# Mutating an antibody Fv against a Marinimicrobia Ig-like domain

A glutamate sits on a strand in the middle of this site, with a methionine and an isoleucine nearby and several aspartates around it. The target is an Ig-like domain-containing protein from a Marinimicrobia bacterium, and the binder is an antibody Fv. All structures and binding effects here are computed, and none is measured.

Target sequence: MNNRIVPLLLFIGFAFWSCGNNAPVITSLTADPETTSIGGTVLLTCNAHDEEDESFDYTWDCTLGTIIGDGNTATWTAPDETGVFSISCEVMDSDHGNAIETIDIMVIMDIIAS

Starting Fv: VH: QVQLQQSRAELARPGASVKMSCKASGYTFTSYLMQWVKQRPGQALEWIGYINPRKDKTKNNQKFKDKATLTADKSSSTAYMQLSSLTSDDSAVYYCARYGIFDIYWGQGTTLTVSS VL: DIVLTQSPAILSVTPGDSVSLSCRASQSVEIFLHWYQQRSHESPRLLITYATMRASGIPSRFSGNGSGTDFTLNINSVETEDFGMYFCQQTHGFPFTFGGGTKLEIK

Computed backbone of the complex, before any changes:
Amino acid sequence: MNNRIVPLLLFIGFAFWSCGNNAPVITSLTADPETTSIGGTVLLTCNAHDEEDESFDYTWDCTLGTIIGDGNTATWTAPDETGVFSISCEVMDSDHGNAIETIDIMVIMDIIAS
Amino acid sequence: QVQLQQSRAELARPGASVKMSCKASGYTFTSYLMQWVKQRPGQALEWIGYINPRKDKTKNNQKFKDKATLTADKSSSTAYMQLSSLTSDDSAVYYCARYGIFDIYWGQGTTLTVSS
Amino acid sequence: DIVLTQSPAILSVTPGDSVSLSCRASQSVEIFLHWYQQRSHESPRLLITYATMRASGIPSRFSGNGSGTDFTLNINSVETEDFGMYFCQQTHGFPFTFGGGTKLEIK
Repeated sequence: MNNRIVPLLLFIGFAFWSCGNNAPVITSLTADPETTSIGGTVLLTCNAHDEEDESFDYTWDCTLGTIIGDGNTATWTAPDETGVFSISCEVMDSDHGNAIETIDIMVIMDIIAS
Repeated sequence: QVQLQQSRAELARPGASVKMSCKASGYTFTSYLMQWVKQRPGQALEWIGYINPRKDKTKNNQKFKDKATLTADKSSSTAYMQLSSLTSDDSAVYYCARYGIFDIYWGQGTTLTVSS
Repeated sequence: DIVLTQSPAILSVTPGDSVSLSCRASQSVEIFLHWYQQRSHESPRLLITYATMRASGIPSRFSGNGSGTDFTLNINSVETEDFGMYFCQQTHGFPFTFGGGTKLEIK
């Protein structure tokens, strides 16, 4: 005689068919340095959270300049002009979804620390 | 300038296999996913899958799992797609496209005609 | 698979008209929705990425809005080079999928 009534929640259907419940979360997107000169280089690091640390495909892209990605890191070479340029990283989980973040880098005529 | 140069049009018999190419230039080949897309005349685009040329790993649309095999050659900056067991339903234009965030660059397409 | 439904299937307009094209997803794709133009016998050309961002070199008469399931491509003052097919694509979930397209044709 077991009188346990399983509560039927409206969410039961969502729990069984919900896509992207393990979608990656980007915890940080950093640049070193955040300001560079014309033709300067910037190292970017994208840290993402989920249960499988090596399952991600990373896509790096920039509005101008040259970006070379290697997994969760990338090297950006600034263009031959000053301004503020955007760099984005998209992280795609092999099964369940994606996340994207953008960081802005300032390019000046002179490197402040040089 | 990013450019994707695809191989020439193909004419094939049912049951055969073909391997088409997509040569990339103007960017670092191993830094971007290369995707493949099918378009039959007058129909919507179908995503076949992509290859990560750095890892030599693919993600395939399940619909094409036994049809299309994606590979890449880092030394020549060239992506390949092999289609097997051809039928008339495989007659289409096939595109490679470099996956990106701010822009996506497309090859010119390779037309495949499968005729009995 | 995430189904993208585009409407209308055909838009017949005169150059100078402004139009809106609809793309509706069967489930949320957040902002991972992209718009392409394809002229007859050409490769697709990216117009709008991530729902609202114009790709490089795309004229300001093209704009996108929406998030989640309902997305719109706007073309203000259609020009003669704008006639052709328009597709939406989602990259939120695998497999990536495309809409069936809207044909923009001269009236």

Numbering runs sequentially along each chain. Binder residues carry HC (heavy chain) or LC (light chain), and unprefixed residues are the target's. Each mutant is built on and compared with the incumbent, the best design so far.

## HC Y32R + HC Y99W + HC F102L + LC T91V

This mutant is a far poorer predicted binder, with no reliable pose. In the incumbent, HC Tyr99 hydrogen-bonds to Glu90, HC Phe102 lies across Asp61, Cys62, Thr63 and Ser88, and the LC Thr91 backbone bonds to Asn98. HC Tyr32 only grazes the target. No single mutation can be blamed.

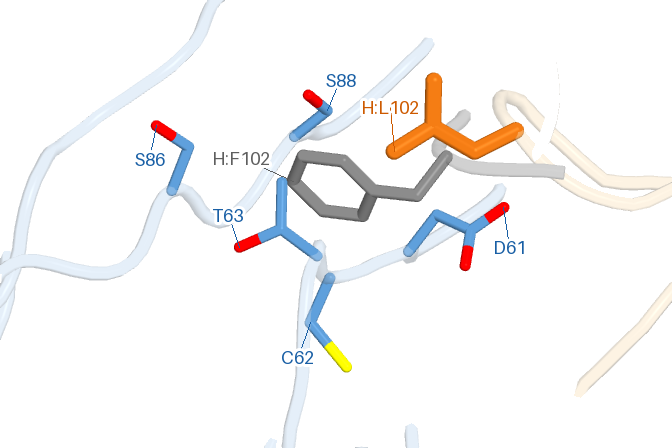
HC F102L beside Asp61, Thr63 and Ser88, with the old side chain gray, the new one orange and target residues blue. Here and below, any dashes link polar atoms that lie close in one sampled model; a bond that most other predictions lack is treated as absent in the text.

## HC L33S + HC R54G + HC Y99V + HC F102L

These mutations are expected to hurt badly, and the placement becomes uncertain. Every side chain shrinks, plausibly removing HC Leu33's contact with Asp57, HC Arg54's salt bridge to Asp70 and much of the aromatic surface of CDR-H3.

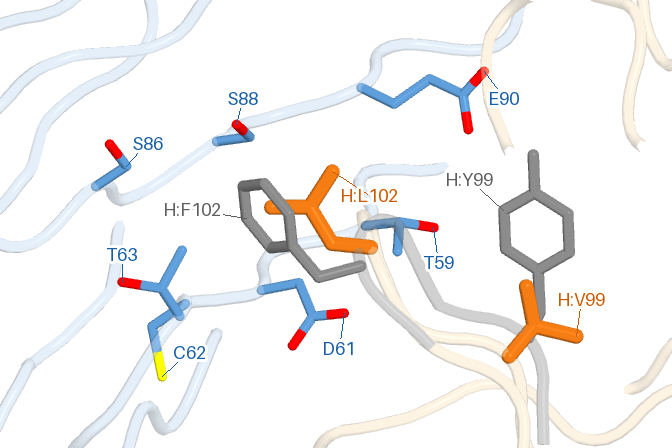
HC F102L and HC Y99V, laid onto the earlier pose, near Thr59, Asp61, Ser88 and Glu90.

## HC Y32N + HC Y99W + HC F102I + HC D103S

Predicted binding weakens, with no dependable model of the complex. HC Tyr32 and HC Asp103 only brush Asp61, so the two replaced CDR-H3 aromatics are likelier causes, though neither is isolated.

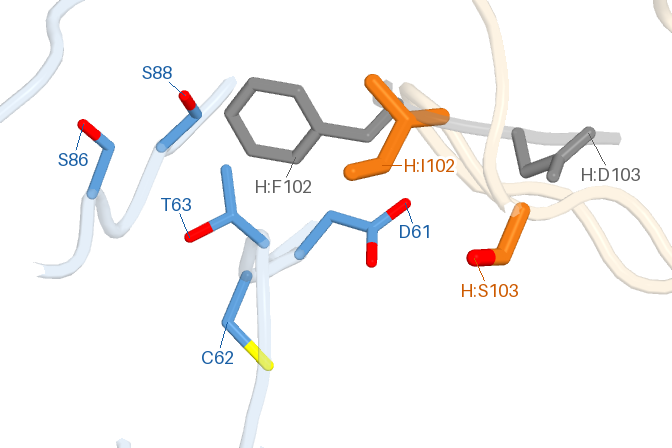
HC F102I and HC D103S near Asp61, Cys62, Thr63 and Ser88.

## HC Y50N + HC R54T

The pair gives a poorer predicted binder that cannot be placed with confidence. In CDR-H2, HC Tyr50 hydrogen-bonds to Asp57 and touches Met92, while HC Arg54 reaches Asp70 and the Gly69 backbone. The shorter replacements may fall short of these partners.

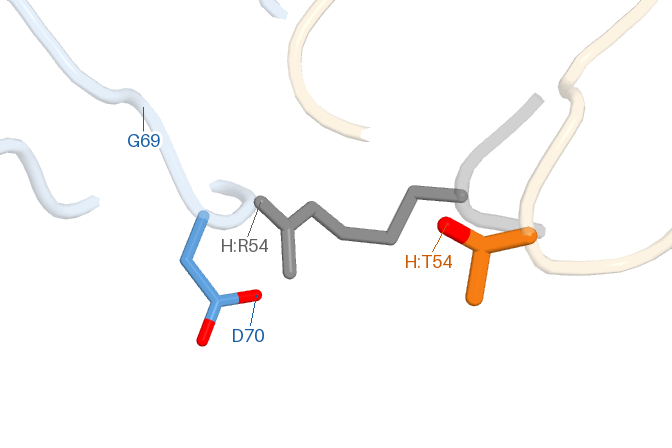
HC R54T, laid onto the earlier pose, with Gly69 and Asp70.

## HC R54K

Even this conservative mutation is expected to hurt, and the pose is unresolved. Lysine keeps the charge that pairs with Asp70 but lacks arginine's branched hydrogen-bonding head. Positive charge alone appears insufficient here.

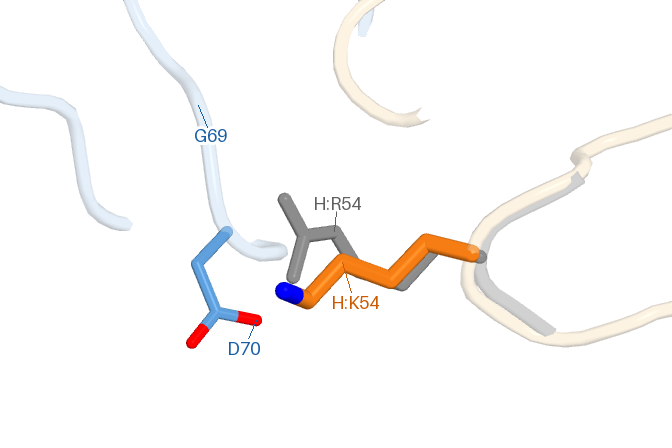
HC R54K beside Gly69 and Asp70.

## HC R54Q + LC G93D

This mutant is a better predicted binder and becomes the incumbent. HC Gln54 gives up the salt bridge but still touches Asp70, and it hydrogen-bonds to the backbone of Gly71 as well as Gly69. A neutral amide may suit this exposed backbone. LC Asp93 makes no stable contact, and LC Phe96 leaves Met92. The credit belongs to the pair.

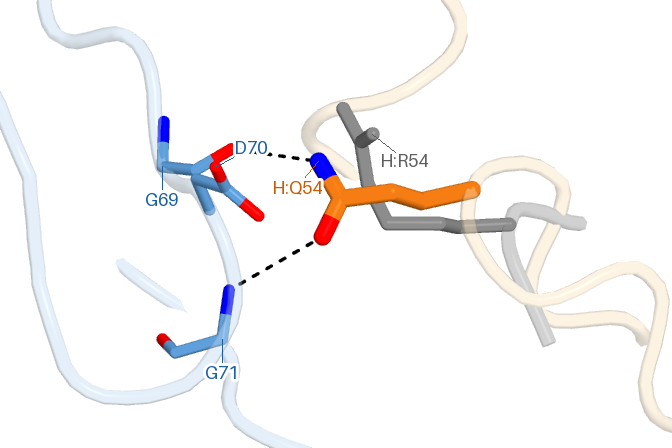
HC R54Q with Gly69, Asp70 and Gly71.

## HC T28I

Predicted binding is essentially unchanged, so the incumbent stays. In CDR-H1, isoleucine rests against Ile68 as threonine does, and the extra hydrophobicity brings no evident benefit. Elsewhere, LC Phe32 gains Ala99 while LC Phe94 loses Ser94.

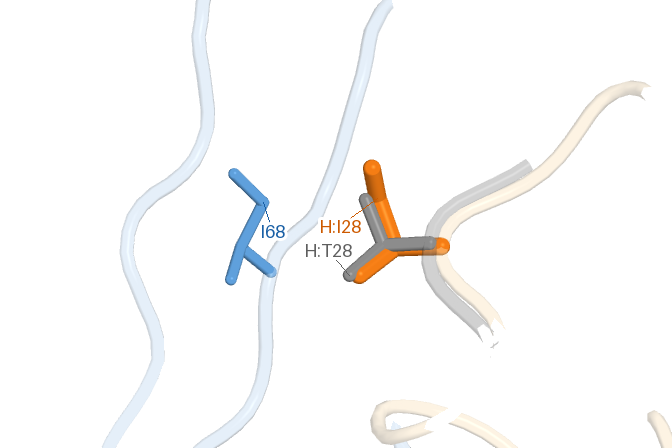
HC T28I next to Ile68.

## HC I101N + LC Y50G

Together these are expected to hurt severely, leaving no trustworthy pose. HC Ile101 nestles among Thr59, Asp61, Ser88, Cys89, Glu90 and Ile100, while LC Tyr50 bonds to Glu90 and covers Ile100. A polar amide and a missing ring probably strip nonpolar contact from the center of the site.

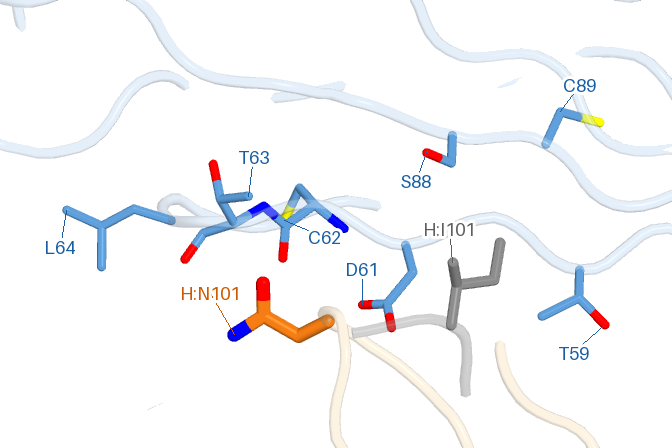
HC I101N, laid onto the earlier pose, near Thr59, Asp61, Ser88 and Cys89.

## HC F102D

Aspartate here makes a much poorer predicted binder, whose position is uncertain. The backbone could in principle still bond to Asp61, but the ring covering Cys62, Thr63 and Ser88 is gone. Setting a carboxylate beside Asp61 probably adds repulsion.

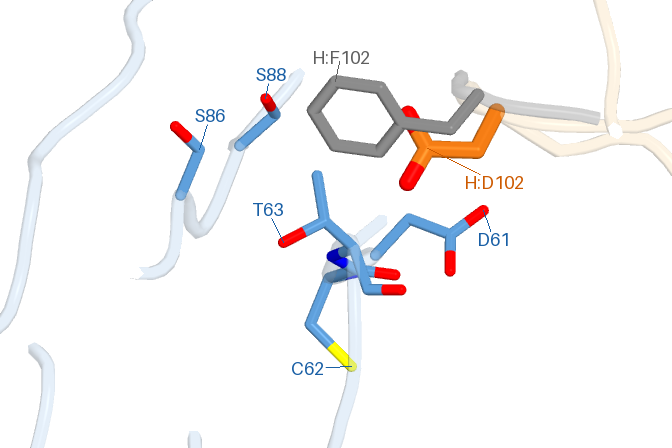
HC F102D with Asp61, Cys62, Thr63, Ser86 and Ser88.

## HC I101K

A large loss of binding is predicted, and no convincing pose emerges. Although Asp61 and Glu90 are close, isoleucine meets them through nonpolar contact and a backbone hydrogen bond. This spot seems to need a compact hydrophobic group, and burying a charge there is likely costly.

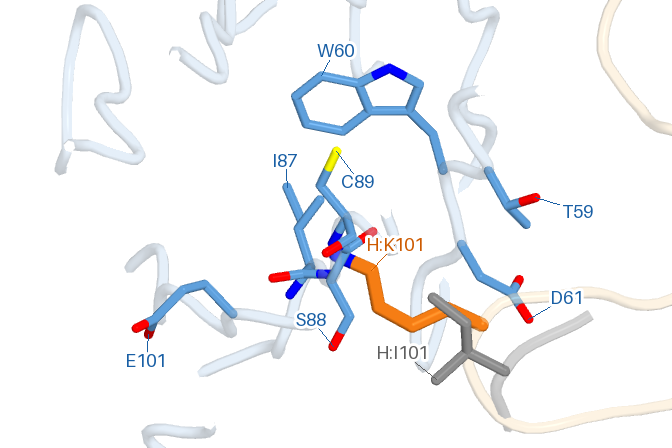
HC I101K, laid onto the earlier pose, near Thr59, Trp60, Asp61 and Ser88.

## HC Y99T + LC E30G + LC I31Q + LC T52F

This set is expected to hurt greatly, and the complex is poorly defined. Threonine is probably too short to reach Glu90 and Met92 as HC Tyr99 does. LC Glu30 touches Ser18 in the incumbent, while LC Ile31 and LC Thr52 have no lasting contacts. Their separate effects are unknown.

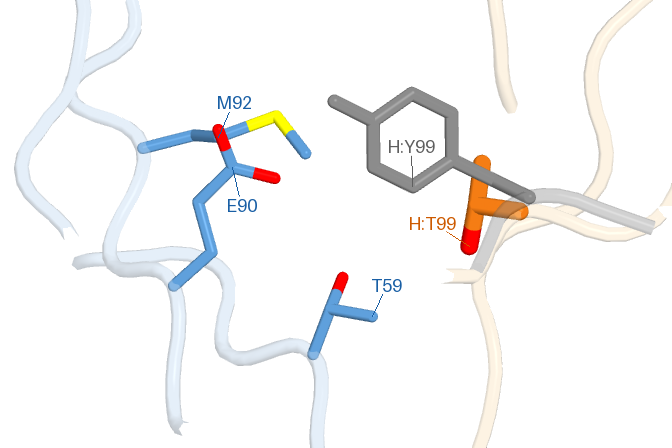
HC Y99T with Thr59, Glu90 and Met92.

## HC S31N

The mutant is neither a better nor a poorer predicted binder and is not kept. Asparagine retains serine's bond to the Gly69 backbone, adds one to the Ile67 backbone and touches Ile68. These and other gains may be offset as HC Gln54 loses contact with Asp70 and HC Tyr99 with Thr59.

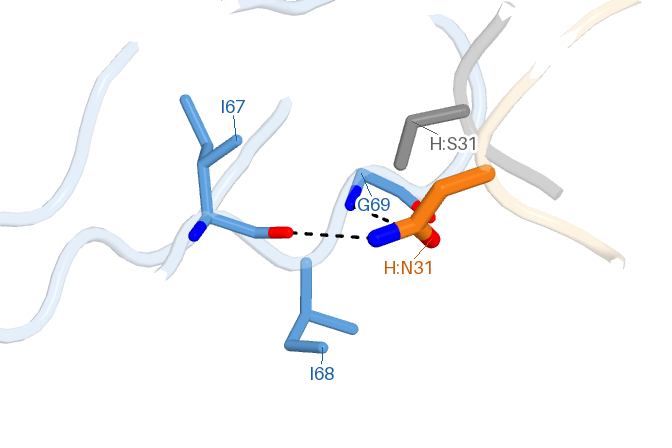
HC S31N beside Ile67, Ile68 and Gly69.

## HC T28I + HC Y99R + LC Y50H + LC F94W

This combination is expected to help greatly and becomes the incumbent. HC Arg99 turns a hydrogen bond with Glu90 into a salt bridge and still touches Met92. LC Trp94 also keeps Met92, trades Ser94 for Asp95 and bonds to the Asp93 backbone, something phenylalanine's ring cannot do.

LC His50 preserves tyrosine's contacts with Glu90 and Ile100, and HC Ile28 stays on Ile68. The HC Asp103 backbone gains a bond to Asp61, though this brings like charges close, and HC Gln54 loses its bonds to Gly69 and Gly71. The salt bridge and the indole are plausible contributors, but neither is isolated.

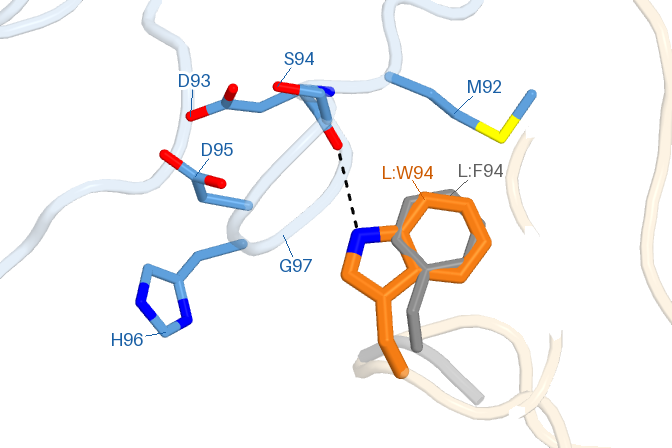
LC F94W against Met92, Asp93, Ser94 and Asp95.

## HC R99W

Predicted binding falls sharply. Tryptophan touches Thr59 and Met92 and hydrogen-bonds to Glu90, but the salt bridge disappears, as does the HC Asp103 backbone bond to Asp61. This suggests that charge pairing with Glu90 is worth more than a large ring.

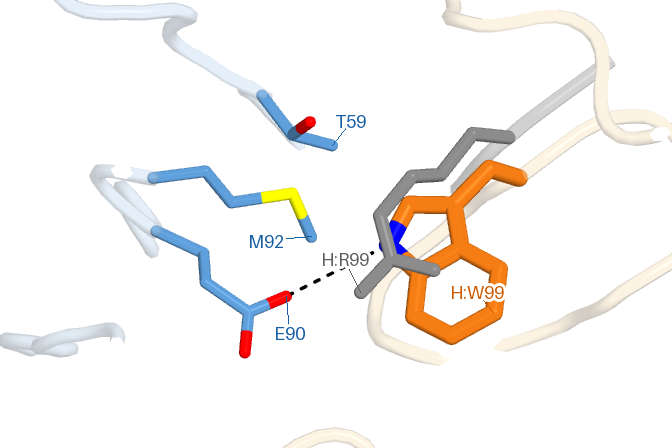
HC R99W with Thr59, Glu90 and Met92.

## HC S31L

Leucine is expected to hurt considerably. It leans on Ile68 and Gly69 but cannot replace serine's hydrogen bond to the Gly69 backbone, and HC Asp103 loses its bond to Asp61. Since asparagine is tolerated in an earlier design, this strand edge seems to prefer a small polar partner.

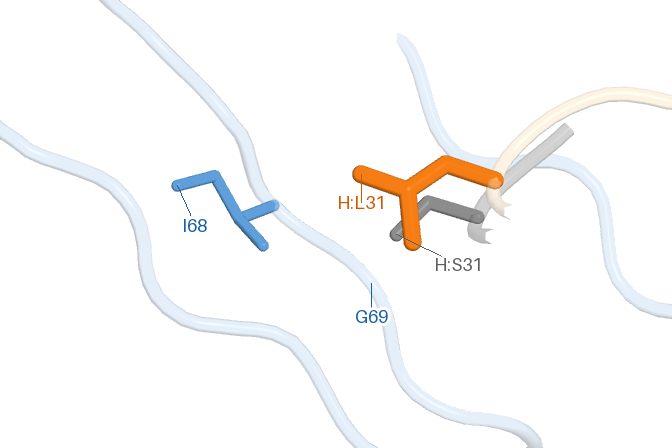
HC S31L beside Ile68 and Gly69.

## HC S31H + HC K57N

The result is a far poorer predicted binder. HC His31 keeps the Gly69 bond and spreads over Ile68 and Asp70, while HC Asn57 reduces lysine's salt bridge with Asp57 to a hydrogen bond. Either the added bulk or the lost charge could be responsible.

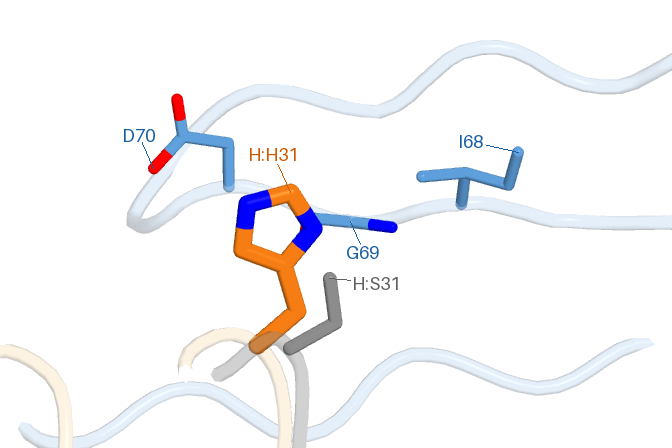
HC S31H with Ile68, Gly69 and Asp70.

## HC L33K

This mutation is expected to help, and the mutant becomes the incumbent. Where leucine merely touches Asp57, lysine forms a salt bridge and hydrogen-bonds to Thr59 and the Tyr58 backbone. These partners probably repay the cost of placing a charge in the interface. HC Ser31 shifts its bond from Gly69 to Ile67 and HC Tyr32 gains one to Asp61, while HC Asn52 releases Asp57 and HC Gln54 releases Asp70.

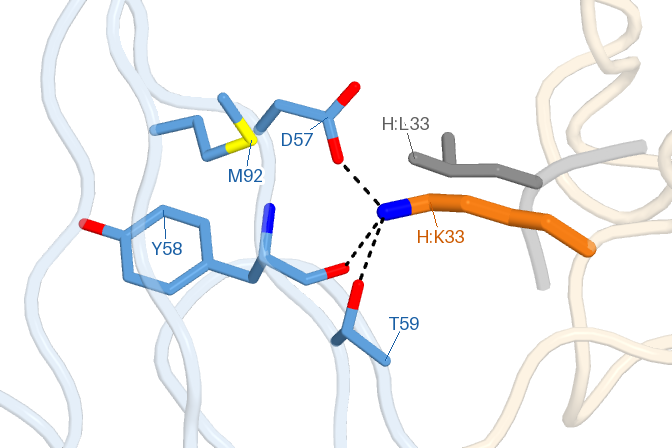
HC L33K with Asp57, Tyr58, Thr59 and Met92.

## The resulting design

The best design carries HC T28I + HC L33K + HC R54Q + HC Y99R + LC Y50H + LC G93D + LC F94W. It is a far better predicted binder than the start, with a confidently modelled interface.

Final Fv: VH: QVQLQQSRAELARPGASVKMSCKASGYIFTSYKMQWVKQRPGQALEWIGYINPQKDKTKNNQKFKDKATLTADKSSSTAYMQLSSLTSDDSAVYYCARRGIFDIYWGQGTTLTVSS VL: DIVLTQSPAILSVTPGDSVSLSCRASQSVEIFLHWYQQRSHESPRLLITHATMRASGIPSRFSGNGSGTDFTLNINSVETEDFGMYFCQQTHDWPFTFGGGTKLEIK

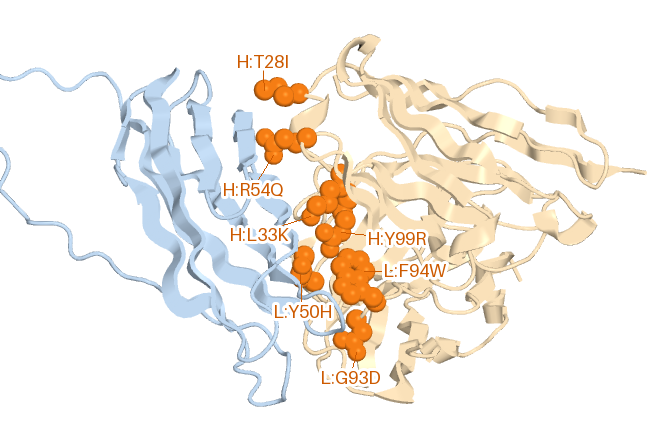
The final complex, with the target pale blue, the binder pale orange and side chains that differ from the start as orange spheres.

## What the target wants

The predictions favor positive side chains aimed at particular carboxylates: HC Arg99 at Glu90 and HC Lys33 at Asp57, each also bonding to Thr59. HC Tyr50 and LC His50 support Asp57 and Glu90, respectively, with hydrogen bonds.

They also favor a hydrophobic center, with HC Ile101 between Thr59 and Ser88 and the HC Phe102 ring over Cys62 and Thr63, both holding Asp61 through their backbones. LC Phe32 covers Ile100, and LC Trp94 and LC Phe96 cover Met92. Along the exposed backbone from Ile67 to Gly71, neutral polar residues fit: serine or asparagine at HC 31, and glutamine at HC 54, tested only alongside LC G93D.

The predictions argue against lysine at HC 101 or HC 54, aspartate at HC 102, tryptophan in place of HC Arg99 and bulky residues at HC 31. Acidic as this site is, a positive charge appears to pay only where it reaches a partner without displacing nonpolar contact at the center.